Design review of a minibinder against a Seunavirus DUF7736 domain-containing protein

Target sequence, possibly one domain of the full protein: MSKRLTKEQAIIITGYTGYTACEFGLFHEDVEKRLGRPVWTHEFGNEQFSEQLRDLYRVDYLAICYNPEEAE

Starting binder, 92 residues: NYLKNMAYQIVLYAIDKVIKILGPNAGKVKKIKKEVEKSGGKVSEKLVEKYLNLLQVVKKETKKIASKKEKEILEDIVKSLEIIIKYLRKNN

Co-folded model of the target and the binder:
Amino acid sequence: MSKRLTKEQAIIITGYTGYTACEFGLFHEDVEKRLGRPVWTHEFGNEQFSEQLRDLYRVDYLAICYNPEEAE
Amino acid sequence: NYLKNMAYQIVLYAIDKVIKILGPNAGKVKKIKKEVEKSGGKVSEKLVEKYLNLLQVVKKETKKIASKKEKEILEDIVKSLEIIIKYLRKNN
Repeated sequence: MSKRLTKEQAIIITGYTGYTACEFGLFHEDVEKRLGRPVWTHEFGNEQFSEQLRDLYRVDYLAICYNPEEAE
Repeated sequence: NYLKNMAYQIVLYAIDKVIKILGPNAGKVKKIKKEVEKSGGKVSEKLVEKYLNLLQVVKKETKKIASKKEKEILEDIVKSLEIIIKYLRKNN
């Protein structure tokens, strides 16, 4: 039985890679939570903002790669 | 960055918000939604034309919205679509 990504893992992967691993609405909610402010959809098209988001998710992304929960 | 790799999901998200705001006036947007979903997100001149059509409809309907909050949401969607379309044209 193959393992599927958890909701949190999918969000983190989306944030760091920029490739969709979950619905945009779910990702968007997490971004607002992490930044502590409302975020307009068009902000995701800003290059500087995109770099900030990749940095924001980097530590959690690397934690997934180094200690995969499904590596049993 | 995100716009290139997430454009399809952002457009679907935007369409659903537009439909909710427009209510009974959402007929054209619902039709566009079905056409966009048929593409599966595969970038083509036809898909870009659907995004352009969506942009024009949303711009027109935004002018009619009295609610400040709903208008701001639609204006955000307009900006997002403009960026997505510009990027898709540049890269095709």

The site combined a largely aromatic surface, including target Tyr19, Phe24, Phe27 and Phe44, with a more polar patch at Trp40, Thr41 and His42. The starting binder's first helix lay along the aromatic surface through Tyr2, Leu3, Asn5, Met6, Gln9, Ile10 and Tyr13. Its fourth helix met the polar patch through Asp76, Lys79 and Ser80.

All structures, and the effects of all sequence changes, were computed rather than measured. Each variant was built from and compared with the best design so far, called the reference.

Variant 1. With Y2M/N5F/D76L, predicted binding went down sharply. The model could not place the binder reliably. Binder Tyr2 had hydrogen-bonded to the target's Gly15 backbone and rested against Phe27 and Phe44, Asn5 had touched target Tyr19, and Asp76 had hydrogen-bonded to target Thr41 and His42. None of the new side chains could make comparable hydrogen bonds, a plausible cause, though no single replacement could be blamed.

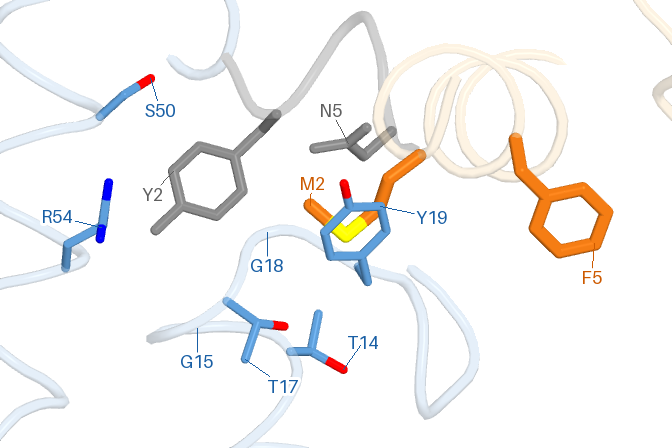
Y2M and N5F laid onto the earlier pose near target Gly15, Gly18 and Tyr19, with old side chains gray, new ones orange and target residues blue. These views use one predicted model apiece and draw its polar contacts as dashes; some don't hold up in repeat predictions, and the text doesn't count them.

Variant 2. For predicted binding to the target, N1D was beneficial. Binder Asn1 had only grazed target Glu47 and Ser50, and Asp1 made no lasting contact, so the contacts did not explain the gain. Aspartate often stabilizes the start of a helix and may have steadied the turn carrying binder Tyr2. This variant became the reference.

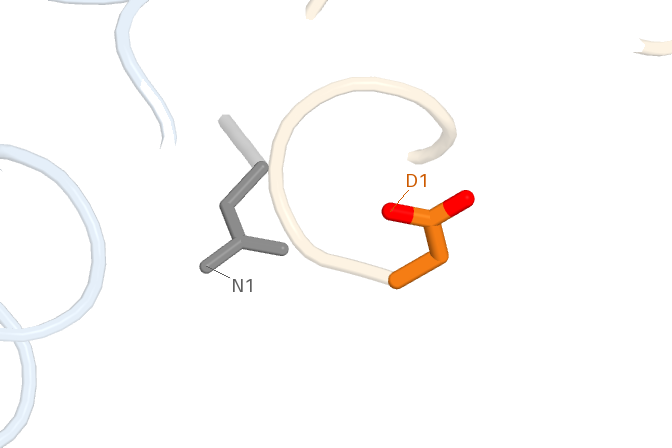
N1D, with the old binder laid onto the new pose and no target residue close enough to draw.

Variant 3. The binder with A14N/E72A was a stronger predicted hit than the reference. Binder Ala14 had made no stable contact, whereas Asn14 reached target Thr41 and hydrogen-bonded to it. Binder Ser80 also gained a bond to Thr41, while Tyr13 lost one to target His28. Position 72 only brushed target Trp40 before and after. The added bonding around Thr41 was an attractive explanation, but the replacements were not separated. Both were carried forward.

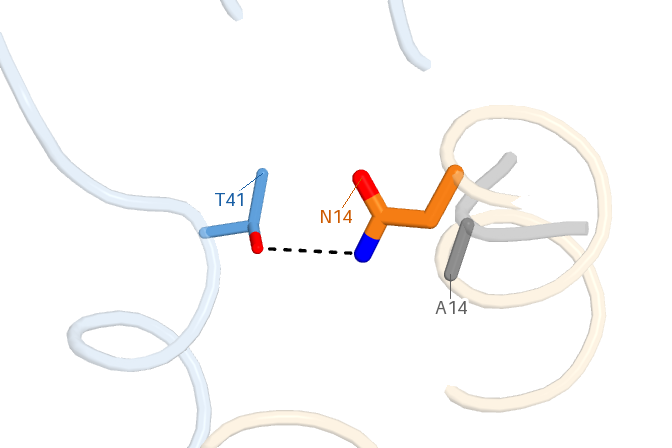
A14N beside target Thr41.

Variant 4. K79I, modelled against the target, gave no real change in affinity. Binder Lys79 and Ile79 both lay against target His42, suggesting that the hydrocarbon part of the side chain supplied this contact and the charge mattered little. The reference kept lysine.

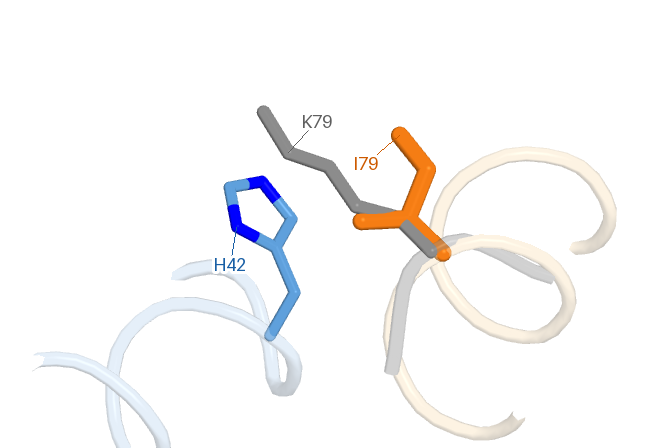
K79I beside target His42.

Variant 5. Relative to the reference, D76E/K79P greatly reduced predicted binding. No dependable complex emerged. Binder Asp76 had hydrogen-bonded to the side chain of target Thr41 and the backbone of Thr41 and His42, and glutamate's extra carbon may have put the carboxylate out of position. Proline in place of binder Lys79, which had touched His42, could equally have distorted the fourth helix. Neither was kept.

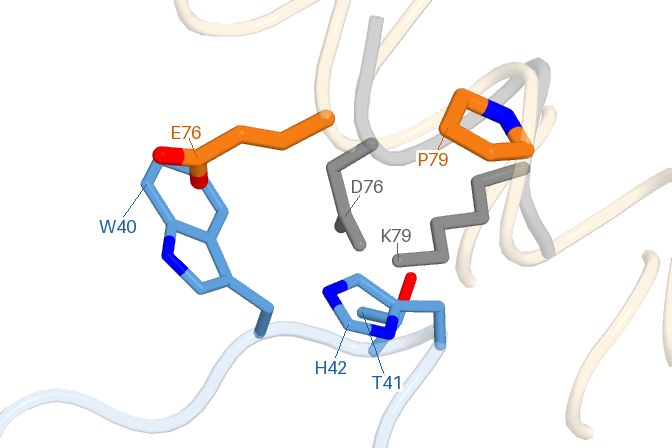
D76E and K79P laid onto the earlier pose near target Trp40, Thr41 and His42.

Variant 6. The N5I replacement compromised predicted affinity for the target. Binder Ile5 kept asparagine's contact with target Tyr19 and added Gly18, and binder Tyr2 gained backbone hydrogen bonds to the target. At the other end of the site, binder Ser80 stopped packing against target His42. The added contacts did not account for a loss, although this target loop may suit a small polar neighbor better than a hydrophobic one. Asn5 stayed.

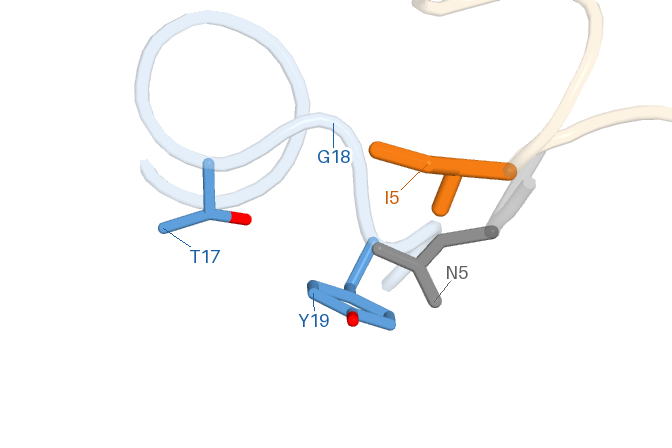
N5I beside target Thr17, Gly18 and Tyr19.

Variant 7. With M6I/K17R/S80T, predicted binding went up. Binder Ile6 met the same target residues as methionine had (Gly18, Thr20, Phe24 and Phe27), and Arg17, like lysine, hardly reached target Thr41. Binder Thr80 kept serine's hydrogen bonds to Thr41 and the His42 backbone while adding packing against Thr41. Binder Tyr2 also gained a bond to the target's Thr14 backbone and contacts with Gly15 and Thr17. The branched side chains may have fitted more snugly, but the credit could not be divided. All three entered the reference.

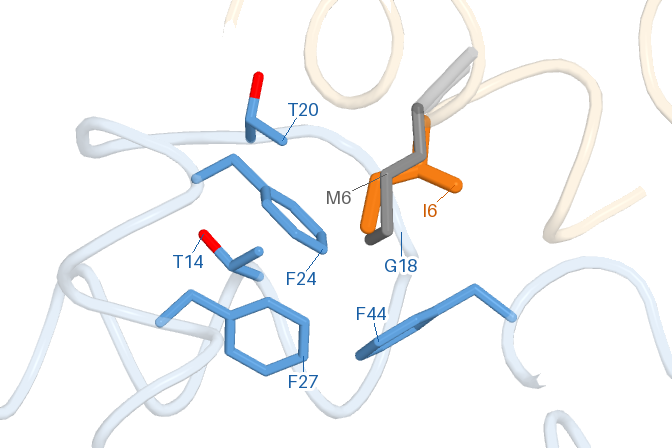
M6I among target Gly18, Thr20, Phe24 and Phe27.

Variant 8. For predicted binding, T80G was severely harmful. Binder Thr80 had both hydrogen-bonded to and packed against target Thr41 and His42, while Gly80 retained only a faint touch on His42. Binder Tyr13 also lost Thr41, and a new bond from Arg17 to that residue did not compensate. This single replacement marked position 80 as important, probably because glycine left a gap and may also have loosened the helix. Threonine was retained.

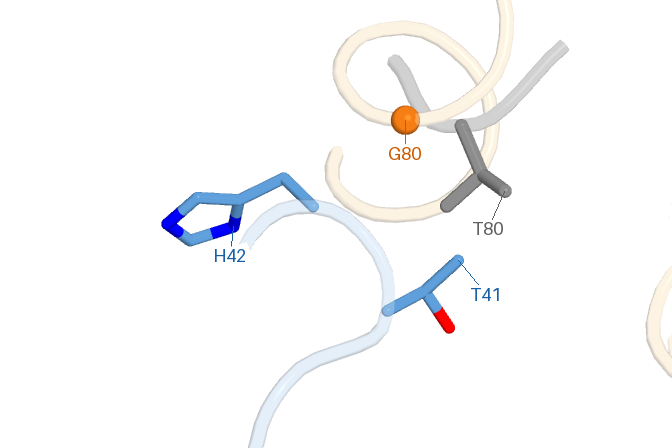
T80G beside target Thr41 and His42.

Variant 9. The binder with N53E was predicted to be a hit comparable to the reference. Position 53 sat on the binder's third helix and had no persistent target contact as either residue, which probably explained why the added charge was tolerated. It was not adopted.

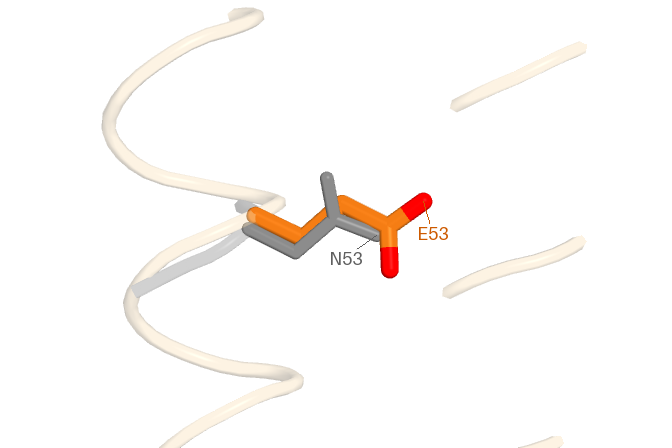
N53E, with no target residue close enough to draw.

Variant 10. I73P/T80H, modelled against the target, left affinity about the same. Binder Pro73 gave up isoleucine's marginal contact with target Trp40. Binder His80 lost both of threonine's hydrogen bonds but still packed against target Thr41 and His42, and Tyr2 lost its bond to target Thr14. Set beside the glycine result, this suggested that filling the space at position 80 mattered more than those particular bonds. The reference stood.

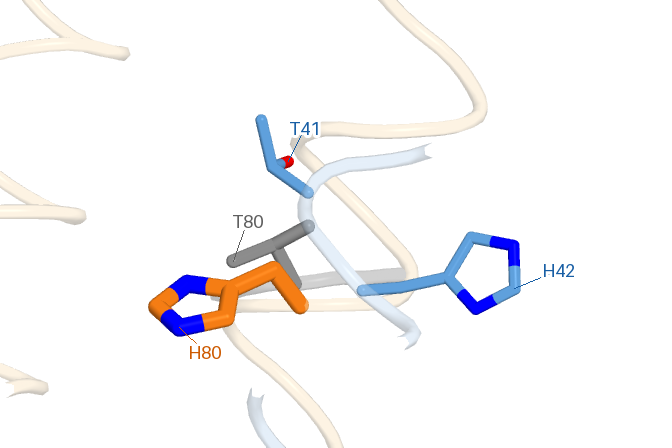
T80H beside target Thr41 and His42.

Variant 11. Relative to the reference, N14D/A72G/D76I reduced predicted binding drastically. The binder had no trustworthy placement on the target. Isoleucine could not reproduce binder Asp76's hydrogen bonds to target Thr41 and His42, Asp14 put a charge where asparagine had bonded to Thr41, and Gly72 may have weakened the helix beside target Trp40. Any of these could have contributed, and none was kept.

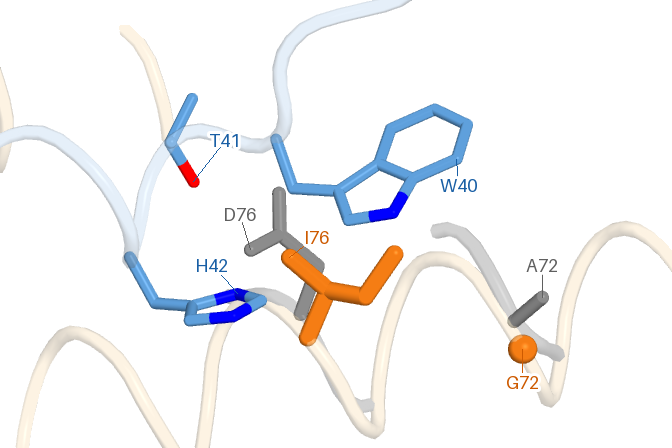
D76I and A72G laid onto the earlier pose near target Trp40, Thr41 and His42.

Variant 12. The N14A/T80S pair compromised predicted affinity. Both replacements restored starting residues. Binder Ala14 lost asparagine's hydrogen bond and packing with target Thr41, while Ser80 kept threonine's hydrogen bonds but no longer packed against Thr41. The result supported enclosing Thr41 from both binder helices, without showing which side mattered more. The reference was unchanged.

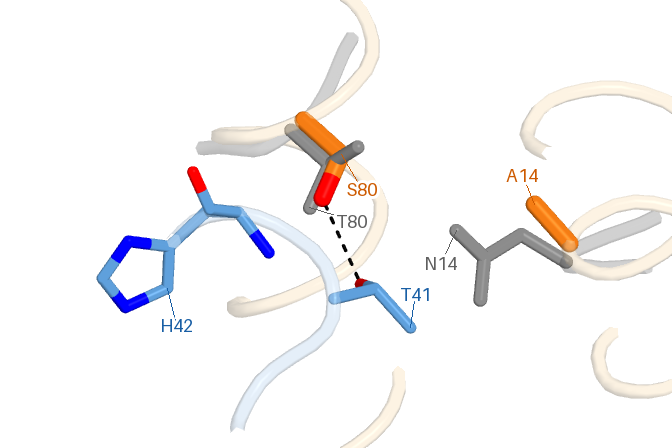
T80S and N14A beside target Thr41 and His42.

Variant 13. With I6Y/Q9E, predicted binding went down. Binder Tyr6 kept isoleucine's contacts with target Thr20, Phe24 and Phe27, lost Gly18, reached Thr14 and Glu23, and hydrogen-bonded to the Cys22 backbone. Binder Glu9 exchanged glutamine's contact with Thr20 for a bond to the Phe24 backbone. Meanwhile binder Tyr2 and Asn5 lost their bonds to the target's Thr14 and Thr17 backbones. The larger ring may have shifted the first helix, or the new charge may have been unwelcome near target Glu23. Both were discarded.

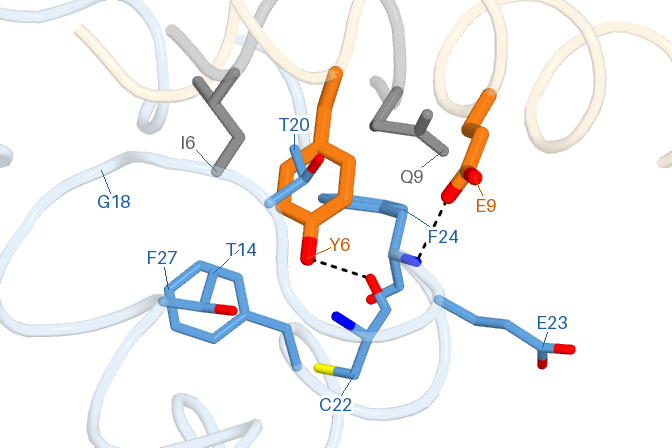
I6Y and Q9E near target Thr20, Cys22, Glu23, Phe24 and Phe27.

Variant 14. For predicted binding, Q9G/V78E/K79I was inconsequential. Binder Gly9 lost glutamine's contact with target Thr20 and merely skimmed Phe24, position 78 stayed clear of the target, and Ile79 again took over lysine's contact with target His42. Binder Ile6 also lost Thr20, and Ile83 lost target Gly45. These contacts appeared dispensable, at least in this combination. The reference stayed.

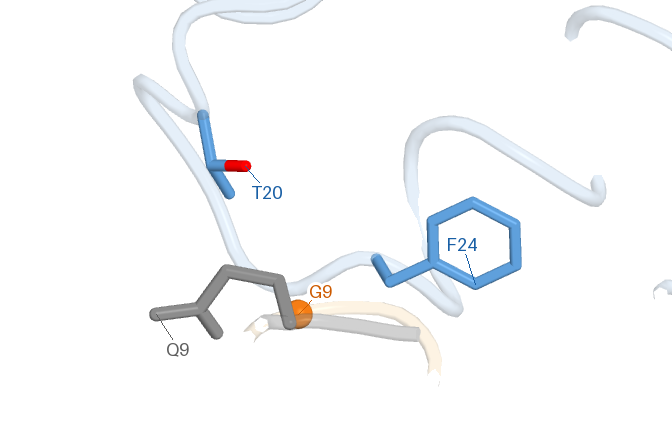
Q9G near target Thr20 and Phe24.

Variant 15. The binder with Q9I/N14D was a far weaker predicted hit than the reference. Binder Ile9 kept the contact with target Thr20 and added Phe24, and Asp14 hydrogen-bonded to target Thr41 as asparagine had. Binder Arg17 gained a bond to Thr41, while Tyr2 lost its Thr14 bond and Ile6 its Thr20 contact. These shifts did not explain so large a drop. Asp14 may have repelled binder Asp76, which also bound Thr41, or Ile9 may have crowded the first helix. Neither was carried forward.

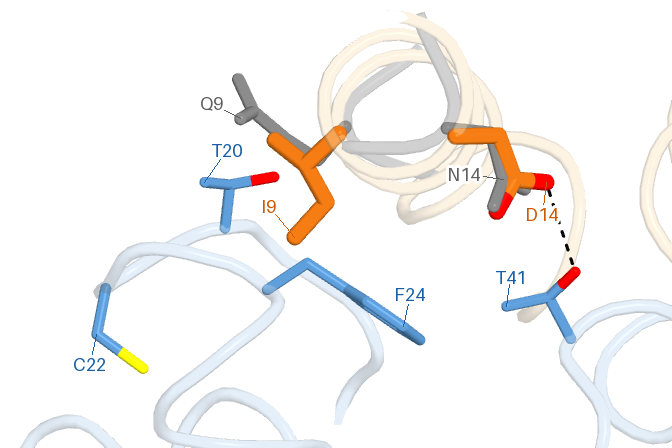
Q9I and N14D with target Thr20, Phe24 and Thr41.

Variant 16. K86D, modelled against the target, produced no appreciable change in affinity. Position 86 lay further along the binder's fourth helix and did not engage the target with either side chain, consistent with its tolerating a charge reversal. Lysine remained.

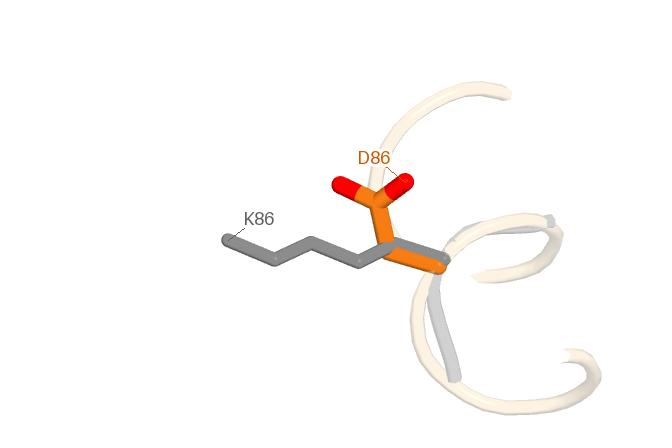
K86D, with no target residue close enough to draw.

Variant 17. Relative to the reference, N5Y reduced predicted binding. In this reference, binder Asn5 hydrogen-bonded to the target's Thr17 backbone. Tyr5 kept the contacts with target Gly18 and Tyr19 but lost that bond, and binder Tyr2 lost its contact with Thr17. Together with the isoleucine result, this suggested that a compact polar side chain suited the loop better than added hydrophobic bulk. Asn5 was retained.

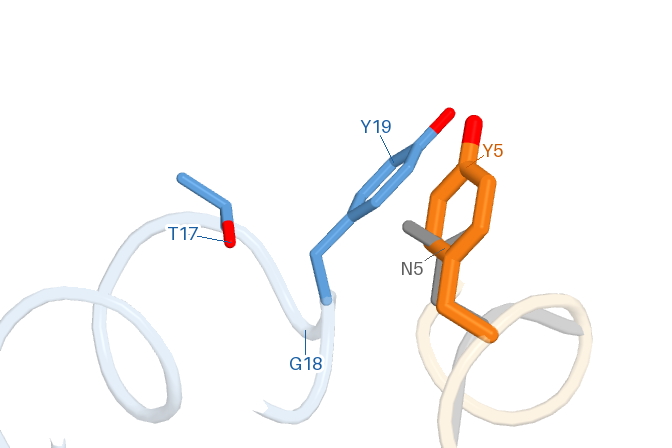
N5Y beside target Thr17, Gly18 and Tyr19.

The best design overall was variant 7, which carried N1D/M6I/A14N/K17R/E72A/S80T relative to the start. It was predicted to bind far better than the starting binder, with a confidently modelled interface.

Final sequence: DYLKNIAYQIVLYNIDRVIKILGPNAGKVKKIKKEVEKSGGKVSEKLVEKYLNLLQVVKKETKKIASKKEKAILEDIVKTLEIIIKYLRKNN

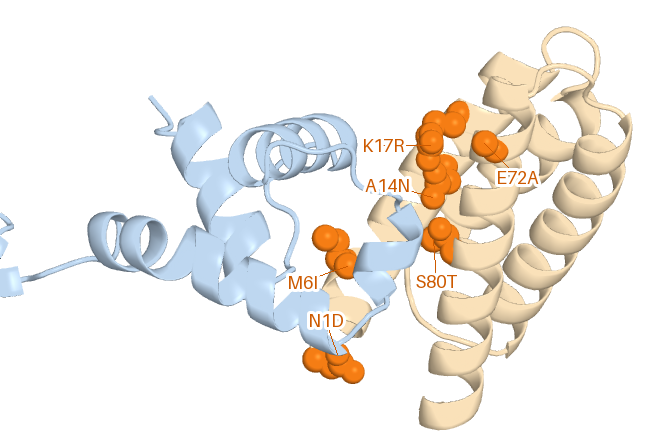
The whole final complex, with the target pale blue, the binder pale orange and side chains that differ from the start as orange spheres.

The predictions favored a binder that enclosed target Thr41 and His42 from two helices. That meant Asp76 bonding to their backbone, neutral Asn14 bonding to Thr41, and a side chain at position 80 that packed against both, with threonine the choice and histidine tolerated in one combination. Every variant that changed Asp76 or introduced Asp14 fared much worse, though always alongside other replacements.

Along the first helix, the predictions favored Tyr2 against the target's Thr14 and Gly15 backbone, a small polar Asn5 beside the Gly18 and Tyr19 loop, and a medium-sized aliphatic residue at position 6 against Phe24 and Phe27. Binder Ile10 and Tyr13 completed the cover of Phe24 but were never varied. Asp1 helped without a lasting contact, while positions 53, 79 and 86 had some latitude. The predictions argued most directly against glycine at position 80 and large hydrophobic residues at position 5, and more tentatively against tyrosine at position 6.